Reworking a nanobody against a bacterial PilT-domain protein

The binding site in this exercise poses a mixed chemical problem. Its helices offer a few oily side chains that reward close, greasy packing, but positively charged arginines stand among them, with an acidic residue and a tyrosine nearby. A binder has to bury nonpolar surface against the first group while placing charge correctly for the second. The target is a PilT protein domain protein from bacteria, and the binder is a nanobody, a single antibody domain that makes contact mainly through three loops, CDR1, CDR2 and CDR3. Every structure and every outcome below was computed by a predictive model; nothing was measured in a laboratory.

Target sequence: MNEKTPAIFLDTDVILDLLLKREPHFISARTLFARIETGQIQGFTSALVLWNIYYLVEKYASRKIARARVAKLRILLSILPVDDRIIEQALQSDIKDFEDAVQLFAARSQGIQTLITRNKKDYPKAEIQVMTPREFLETLYSAG

Starting nanobody sequence: EVQLVESGGGLVQAGGSLRLSCVASGIISEFSLMAWYRQPPGNERDWVATILGDETDYADSVKGRFTVSRDNAKNTLYLQMNSLEPEDTATYYCWDDKRQIWGQGTLVTVSS

A model of the two together, with the target as the first chain:
Amino acid sequence: MNEKTPAIFLDTDVILDLLLKREPHFISARTLFARIETGQIQGFTSALVLWNIYYLVEKYASRKIARARVAKLRILLSILPVDDRIIEQALQSDIKDFEDAVQLFAARSQGIQTLITRNKKDYPKAEIQVMTPREFLETLYSAG
Amino acid sequence: EVQLVESGGGLVQAGGSLRLSCVASGIISEFSLMAWYRQPPGNERDWVATILGDETDYADSVKGRFTVSRDNAKNTLYLQMNSLEPEDTATYYCWDDKRQIWGQGTLVTVSS
């Protein structure tokens, strides 16, 4: 059976919850990534997210750990392109944090319909589904 | 208001087995993300196992020795612990992710 695998975009905080074991968010992030590892969910992010993760993990842990984490993430996740059009859209949006705006428009530019975040309020008027990891997992099992 | 109550803890020799239970006072959905955590003496609470529907996940330290399962008819979550080691000594807690609630904990002591 060749059913289409659910596709999601992961923001920086969700990835950090996994990498840094940030409770109480860790187990929902871990569960989501377990599905990505097995191919049940197709996970996406952008180069800007990976850069930010590198920066934050280096700041709070070490360069060695940051390099190892980013190397593993780029194998596991599909990295979406970010071009001038995405930057223009981000600058014109109502989204307060510029990185968040870039993340949203990178996801939309590739037809990703679901963005996963801890803070849905960071993405006003996103025009795609914005969900927490727990909410997304519930939709997978409630529908089934 | 739903409450979680763990039981089944006790003193056991290394190599032994125990089965922990976590009974909910209300209905546990088979689609709820449920977990076991443990807190060794003098240490932080640490993740042990997760169950969501039929799918389970385990911390590396317990994989192959512990099994999490659910009986929805009894609103009960189980943790079967085999080949117990002194390092497994901890208070074990049940977690309901949707409701964001902990149980009271049950103490497991593994003697050498």

Residues are numbered sequentially along each chain, not by an antibody scheme. In the starting model, the binder's Leu33 (CDR1) packed on the target's Ile27, Ser28 and Thr31, while its framework residues Tyr37 and Trp47 covered Ile27 and neighbors. The binder's Asp57 (CDR2) formed a salt bridge with the target's Arg30, and its Glu55 formed one with Arg35. From CDR3, Trp95 and Asp97 touched Ile27, Asp97 also reached Arg134, and Lys98 lay against Glu138. Each variant below was compared with the working design, meaning the best one so far.

The first variant, L52I, outperformed the starting design in silico and became the working design. Position 52 is in CDR2, where the binder's leucine had packed on the target's Leu137 and Tyr141. The isoleucine kept only the Tyr141 contact, but the neighboring Glu55 now touched Tyr141 too. Swapping one oily side chain for another of equal size preserved the character of the spot, and the contacts do not clearly show why isoleucine came out ahead.

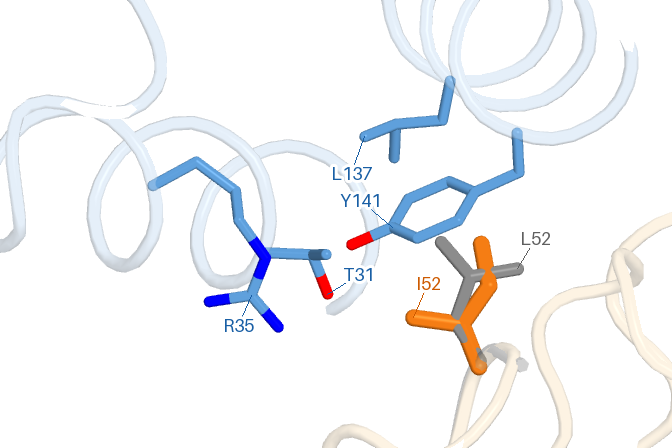
Close-up of L52I, with the old side chain in gray, the new one in orange, and the target's Thr31, Arg35, Leu137 and Tyr141 in blue. Dashes in these pictures mark polar contacts in a single prediction; the discussion ignores those that don't recur across predictions.

Next came T50R + Y58L, two CDR2 edits made together, and predicted affinity fell far below that of the working design, which stayed as it was. Before the change, the binder's Thr50 only grazed the target's Ile27 and Thr31, and its Tyr58 only grazed Arg30. Afterward the model could not place the binder with confidence, so the new contacts cannot be read. A long, charged arginine facing an oily isoleucine, with more arginines close by, is a plausible source of trouble, but the pair does not show which edit did the harm.

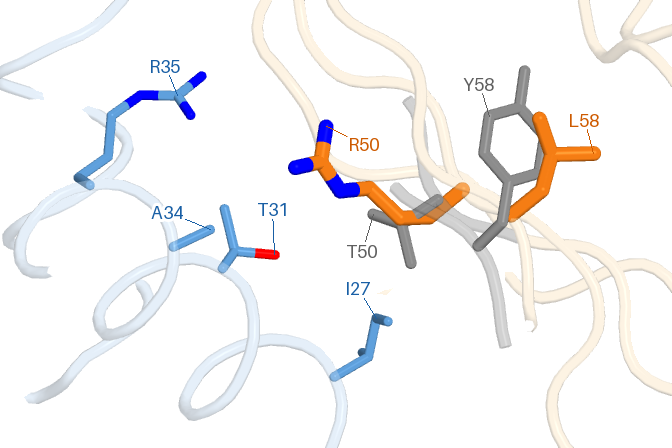
Close-up of T50R + Y58L beside the target's Ile27, Thr31, Ala34 and Arg35.

T50D, tried alone at the same position, was predicted to bind worse than the working design and was not kept. On paper it gained a good deal: the new aspartate packed on the target's Ile27 and formed a salt bridge with Arg30, and the binder's Asp57 added one with Arg35. The binder's Asp97, however, lost its contact with Ile27. One possible reading is that a charged group pressed against an oily isoleucine costs more than the new ion pair returns.

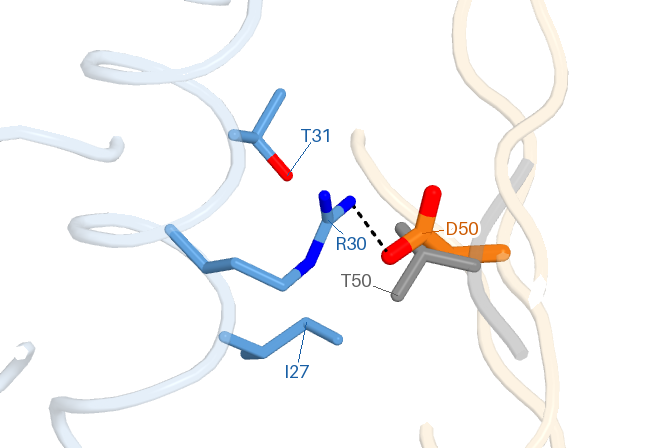
Close-up of T50D beside the target's Ile27, Arg30 and Thr31.

D57A + D97F was inferior by a wide margin, and the working design again stood. The edits removed two acids at once: Asp57 in CDR2, which had been paired with the target's Arg30, and Asp97 in CDR3, which had packed on Ile27. No trustworthy placement came back for the variant. Losing negative charge in front of a site rich in arginine probably hurt, though the share owed to each edit is unknown.

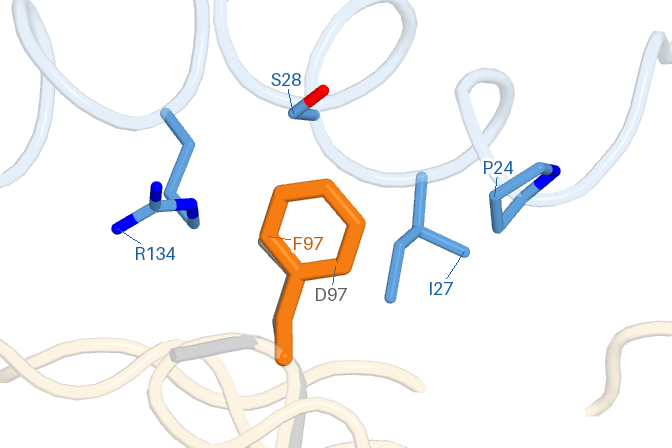
Close-up of D97F from the D57A + D97F variant, laid onto the earlier design's pose, with the target's Pro24, Ile27, Ser28 and Arg134.

D57Y + D97Y changed the same two positions, this time to tyrosine, and it too was predicted to bind far worse, so it was dropped. Tyrosine can pack and can hydrogen-bond, yet it carries no negative charge to offer the target's arginines. Once more the model gave no dependable pose. The result fits the idea that acids matter here, without separating position 57 from position 97.

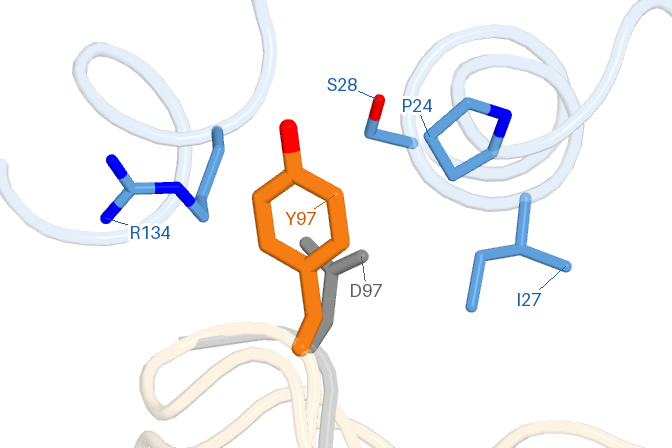
Close-up of D97Y from the D57Y + D97Y variant, laid onto the earlier design's pose, with the target's Pro24, Ile27, Ser28 and Arg134.

F31P + K98R was superior to the working design by the score and replaced it. The binder's Phe31, in CDR1, had packed on the target's Tyr141; the smaller proline touched both Tyr141 and Glu138. In CDR3, arginine took over from lysine against Glu138, keeping a positive charge beside an acid. The binder's Ile52 also regained contact with Leu137. Since the edits arrived together, the gain belongs to the pair.

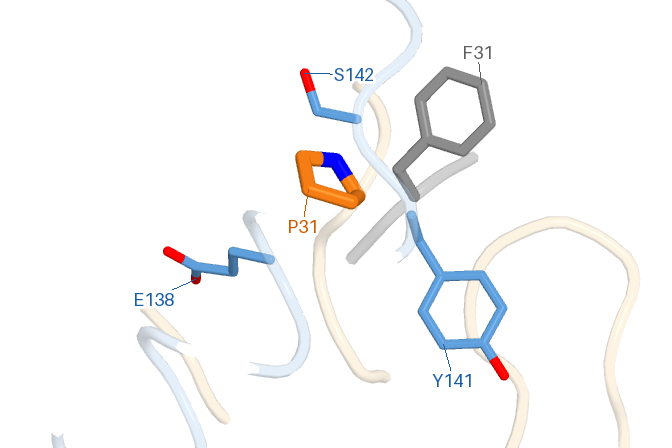
Close-up of F31P from the F31P + K98R variant, beside the target's Glu138, Tyr141 and Ser142.

T50P returned to position 50, and predicted affinity rose, making it the working design. Where the binder's threonine had made only slight contact, proline packed on the target's Ile27, and the binder's Ala35 joined it there. Elsewhere the binder's Asp46 formed a salt bridge with Lys21 and its Glu55 a hydrogen bond with Gln40, while Asp57 gave up its bridge to Arg30 and Asp97 its contact with Ile27. A compact, uncharged side chain probably suits the oily surface of Ile27 better than the charged ones tried earlier.

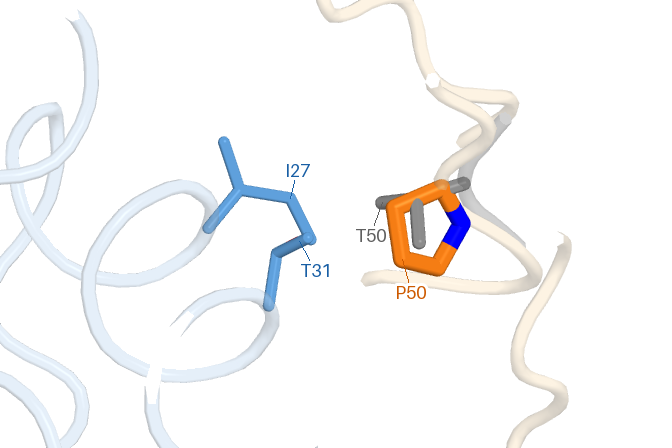
Close-up of T50P beside the target's Ile27 and Thr31.

E55L performed about the same as the working design, which was therefore retained. In that design the binder's Glu55 formed a salt bridge with the target's Arg35, hydrogen-bonded to Gln40 and Tyr141, and packed on Arg35 and Tyr141. Leucine gave up the polar bonds but kept the packing and added Thr31. The extra nonpolar contact may have offset the lost charge pairing. Meanwhile the binder's Asp57 switched its salt bridge from Arg35 to Arg30.

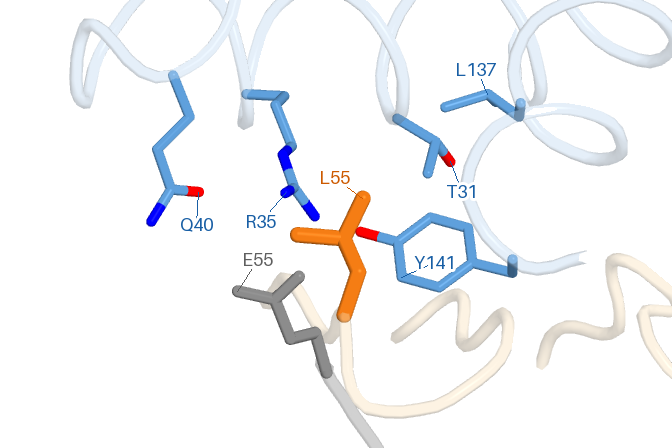
Close-up of E55L beside the target's Thr31, Arg35, Gln40, Leu137 and Tyr141.

Y58F + D97E underperformed the working design in silico and was set aside. The binder's Tyr58 had barely met the target's Arg30, and phenylalanine held no lasting contact. At position 97, the working design's aspartate formed a salt bridge with Arg134. Glutamate is also an acid but one carbon longer; it still packed on Arg134 and hydrogen-bonded to Ser28, yet the salt bridge was gone. That loss may explain the drop, although the edits were not separated here.

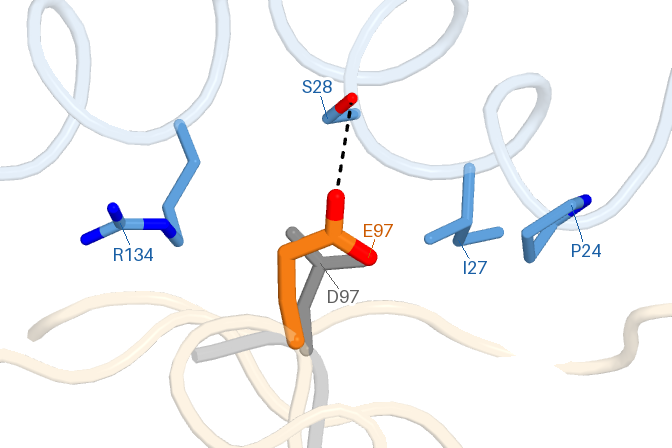
Close-up of D97E from the Y58F + D97E variant, beside the target's Pro24, Ile27, Ser28 and Arg134.

I52R + E55Q was predicted to bind far worse, and the working design did not change. The binder's Ile52 had packed on the target's Leu137 and Tyr141. Its arginine replacement kept Leu137, with a hydrogen bond to that residue's backbone, but lost Tyr141 and sat near Arg35, where two positive charges repel. Gln55, now neutral, held Arg35 by a hydrogen bond instead of a salt bridge. Adding one positive charge and removing a negative one near Arg35 is a likely handicap.

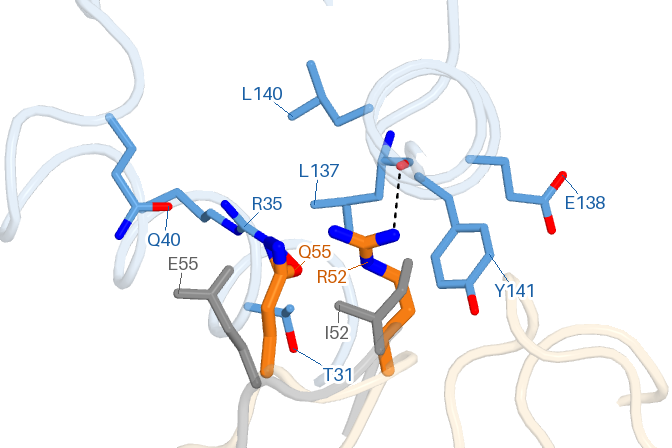
Close-up of I52R + E55Q beside the target's Thr31, Arg35, Gln40, Leu137, Glu138, Leu140 and Tyr141.

E30Q + E55Q came out level with the working design and was not adopted. The binder's residue 30, in CDR1, had no steady contact with the target before or after. Gln55 kept hydrogen bonds to Arg35 and Gln40 and still packed on Arg35 and Tyr141, so polar contact apparently stood in for the lost charge. This also makes I52R the likelier culprit in the preceding variant, though not a proven one.

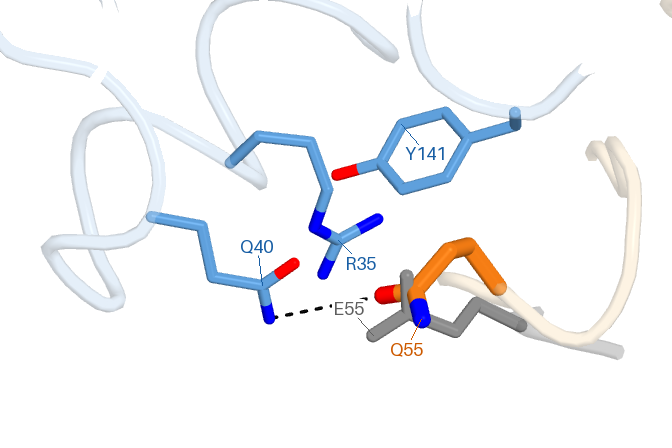
Close-up of E55Q from the E30Q + E55Q variant, beside the target's Arg35, Gln40 and Tyr141.

L33A, in CDR1, sent predicted affinity down sharply, and the working design held its place. The binder's Leu33 had packed on the target's Ile27, Ser28 and Thr31. Alanine keeps only a stub of that side chain, and the model no longer found a reliable pose. The likeliest reason is lost nonpolar contact in the middle of the oily patch.

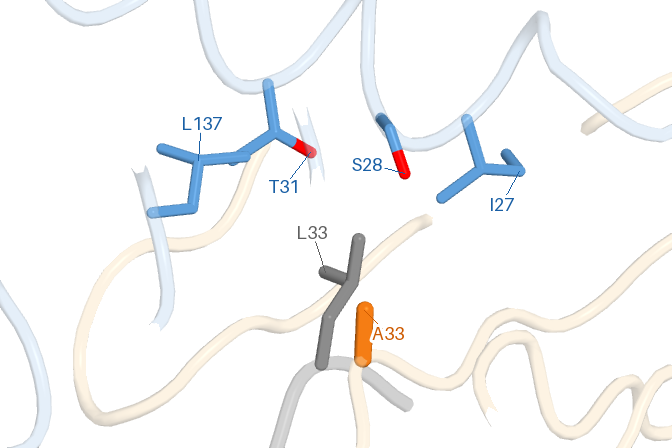
Close-up of L33A beside the target's Ile27, Ser28, Thr31 and Leu137.

Y58N made no real difference to predicted affinity, so the working design continued unchanged. The binder's tyrosine had only brushed the target's Arg30, and asparagine made no steady contact at all. With so little at stake there, a neutral result is unsurprising. The binder's Asp57 again moved its salt bridge from Arg35 to Arg30.

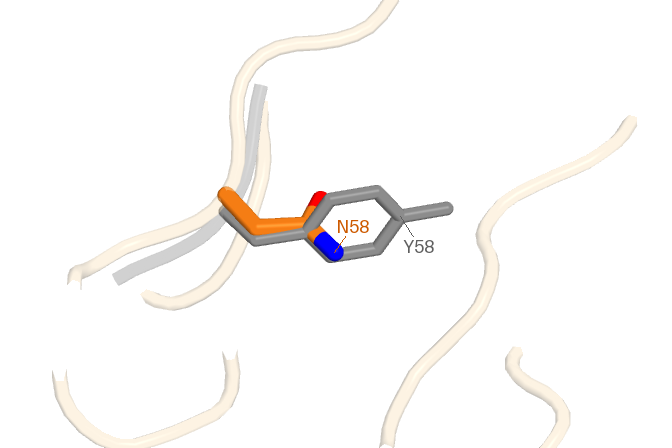
Close-up of Y58N, where no target residue lies close enough to be drawn.

S32N, in CDR1, likewise matched the working design without displacing it. Neither the binder's serine nor the larger asparagine held a steady contact with the target. Asp57 gained a salt bridge with Arg30, but this did not translate into a better prediction.

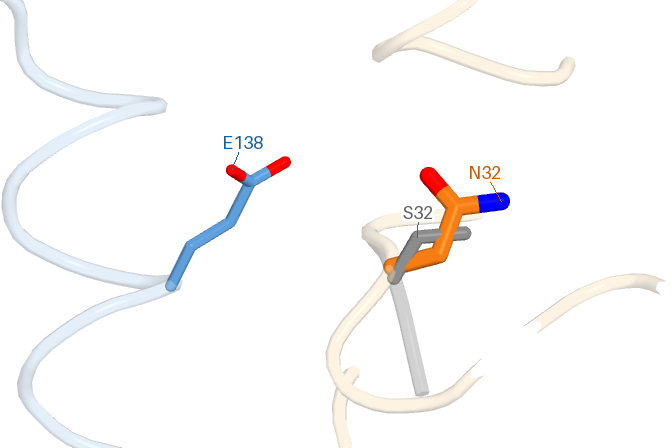
Close-up of S32N, with the target's Glu138 nearby.

R98Q was predicted to bind worse than the working design and was rejected. The binder's Arg98 had formed a salt bridge with the target's Glu138 while packing on Arg134, whose like charge was close by. Glutamine relieved that repulsion and kept the packing, but it could not form the salt bridge. The ion pair with Glu138 seems to have been worth more than the relief.

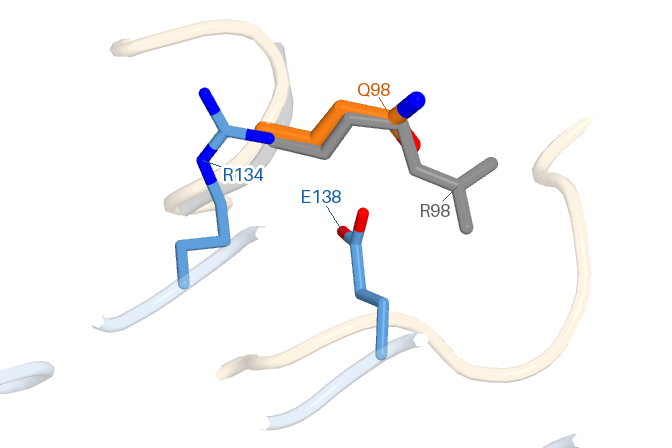
Close-up of R98Q beside the target's Arg134 and Glu138.

D97N was inferior by a large margin, leaving the working design in place. Asparagine is nearly the same size as aspartate but neutral. It hydrogen-bonded to the target's Ser28 and lost both the salt bridge and the packing with Arg134. The binder's Glu55 also lost its hydrogen bonds to Gln40 and Tyr141. Because this edit stood alone, it points to the negative charge at position 97 as important in the model.

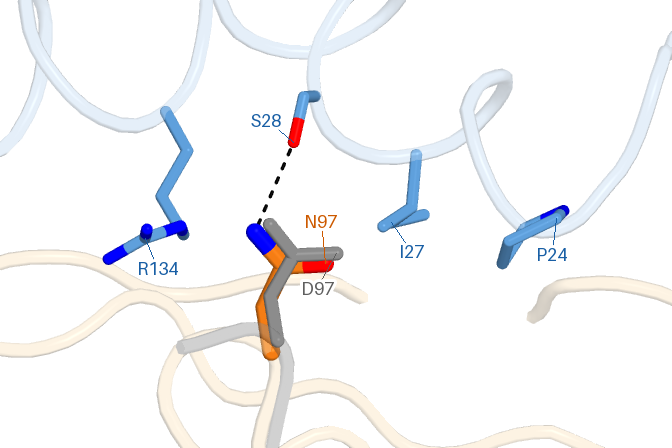
Close-up of D97N beside the target's Pro24, Ile27, Ser28 and Arg134.

The best design overall was therefore the one reached with T50P, which carries L52I, F31P, K98R and T50P. It was predicted to bind far better than the starting nanobody, and its modelled interface was confident.

Final nanobody sequence: EVQLVESGGGLVQAGGSLRLSCVASGIISEPSLMAWYRQPPGNERDWVAPIIGDETDYADSVKGRFTVSRDNAKNTLYLQMNSLEPEDTATYYCWDDRRQIWGQGTLVTVSS

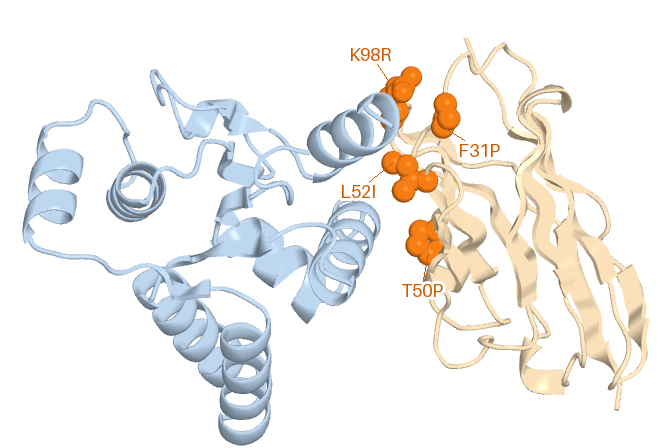
The whole final complex, with the target in pale blue, the binder in pale orange, and the side chains that differ from the start as orange spheres.

Taken together, the predictions favor a binder that keeps an oily core and surrounds it with well-placed charge. Against the target's Ile27, they favor a full-sized nonpolar side chain at position 33, where alanine was far worse, and compact proline at position 50, where aspartate was worse and arginine, in a paired edit, far worse. Position 52, facing Leu137 and Tyr141, favors isoleucine over leucine; arginine there is best avoided, with the caution that it was tested only alongside E55Q. The framework residues Tyr37 and Trp47 also lie on this oily patch, but they were never varied.

For charge, position 97 favors aspartate, which faces Arg134: neutral asparagine was far worse, and glutamate, phenylalanine and tyrosine all lost ground in paired edits. Position 98 favors a positive side chain that can meet Glu138, since glutamine was worse; arginine's advantage over lysine was never isolated from F31P. An acid at position 57 is a sensible choice near Arg30 and Arg35, but it was replaced only together with Asp97. Position 55 is more forgiving, with leucine about equal to glutamate, and glutamine too when paired with E30Q. Positions 32 and 58 tolerated asparagine and look like poor places to seek large gains. A new salt bridge is not enough by itself, as T50D showed: the predictions favor charge that meets its partner without disturbing the oily core.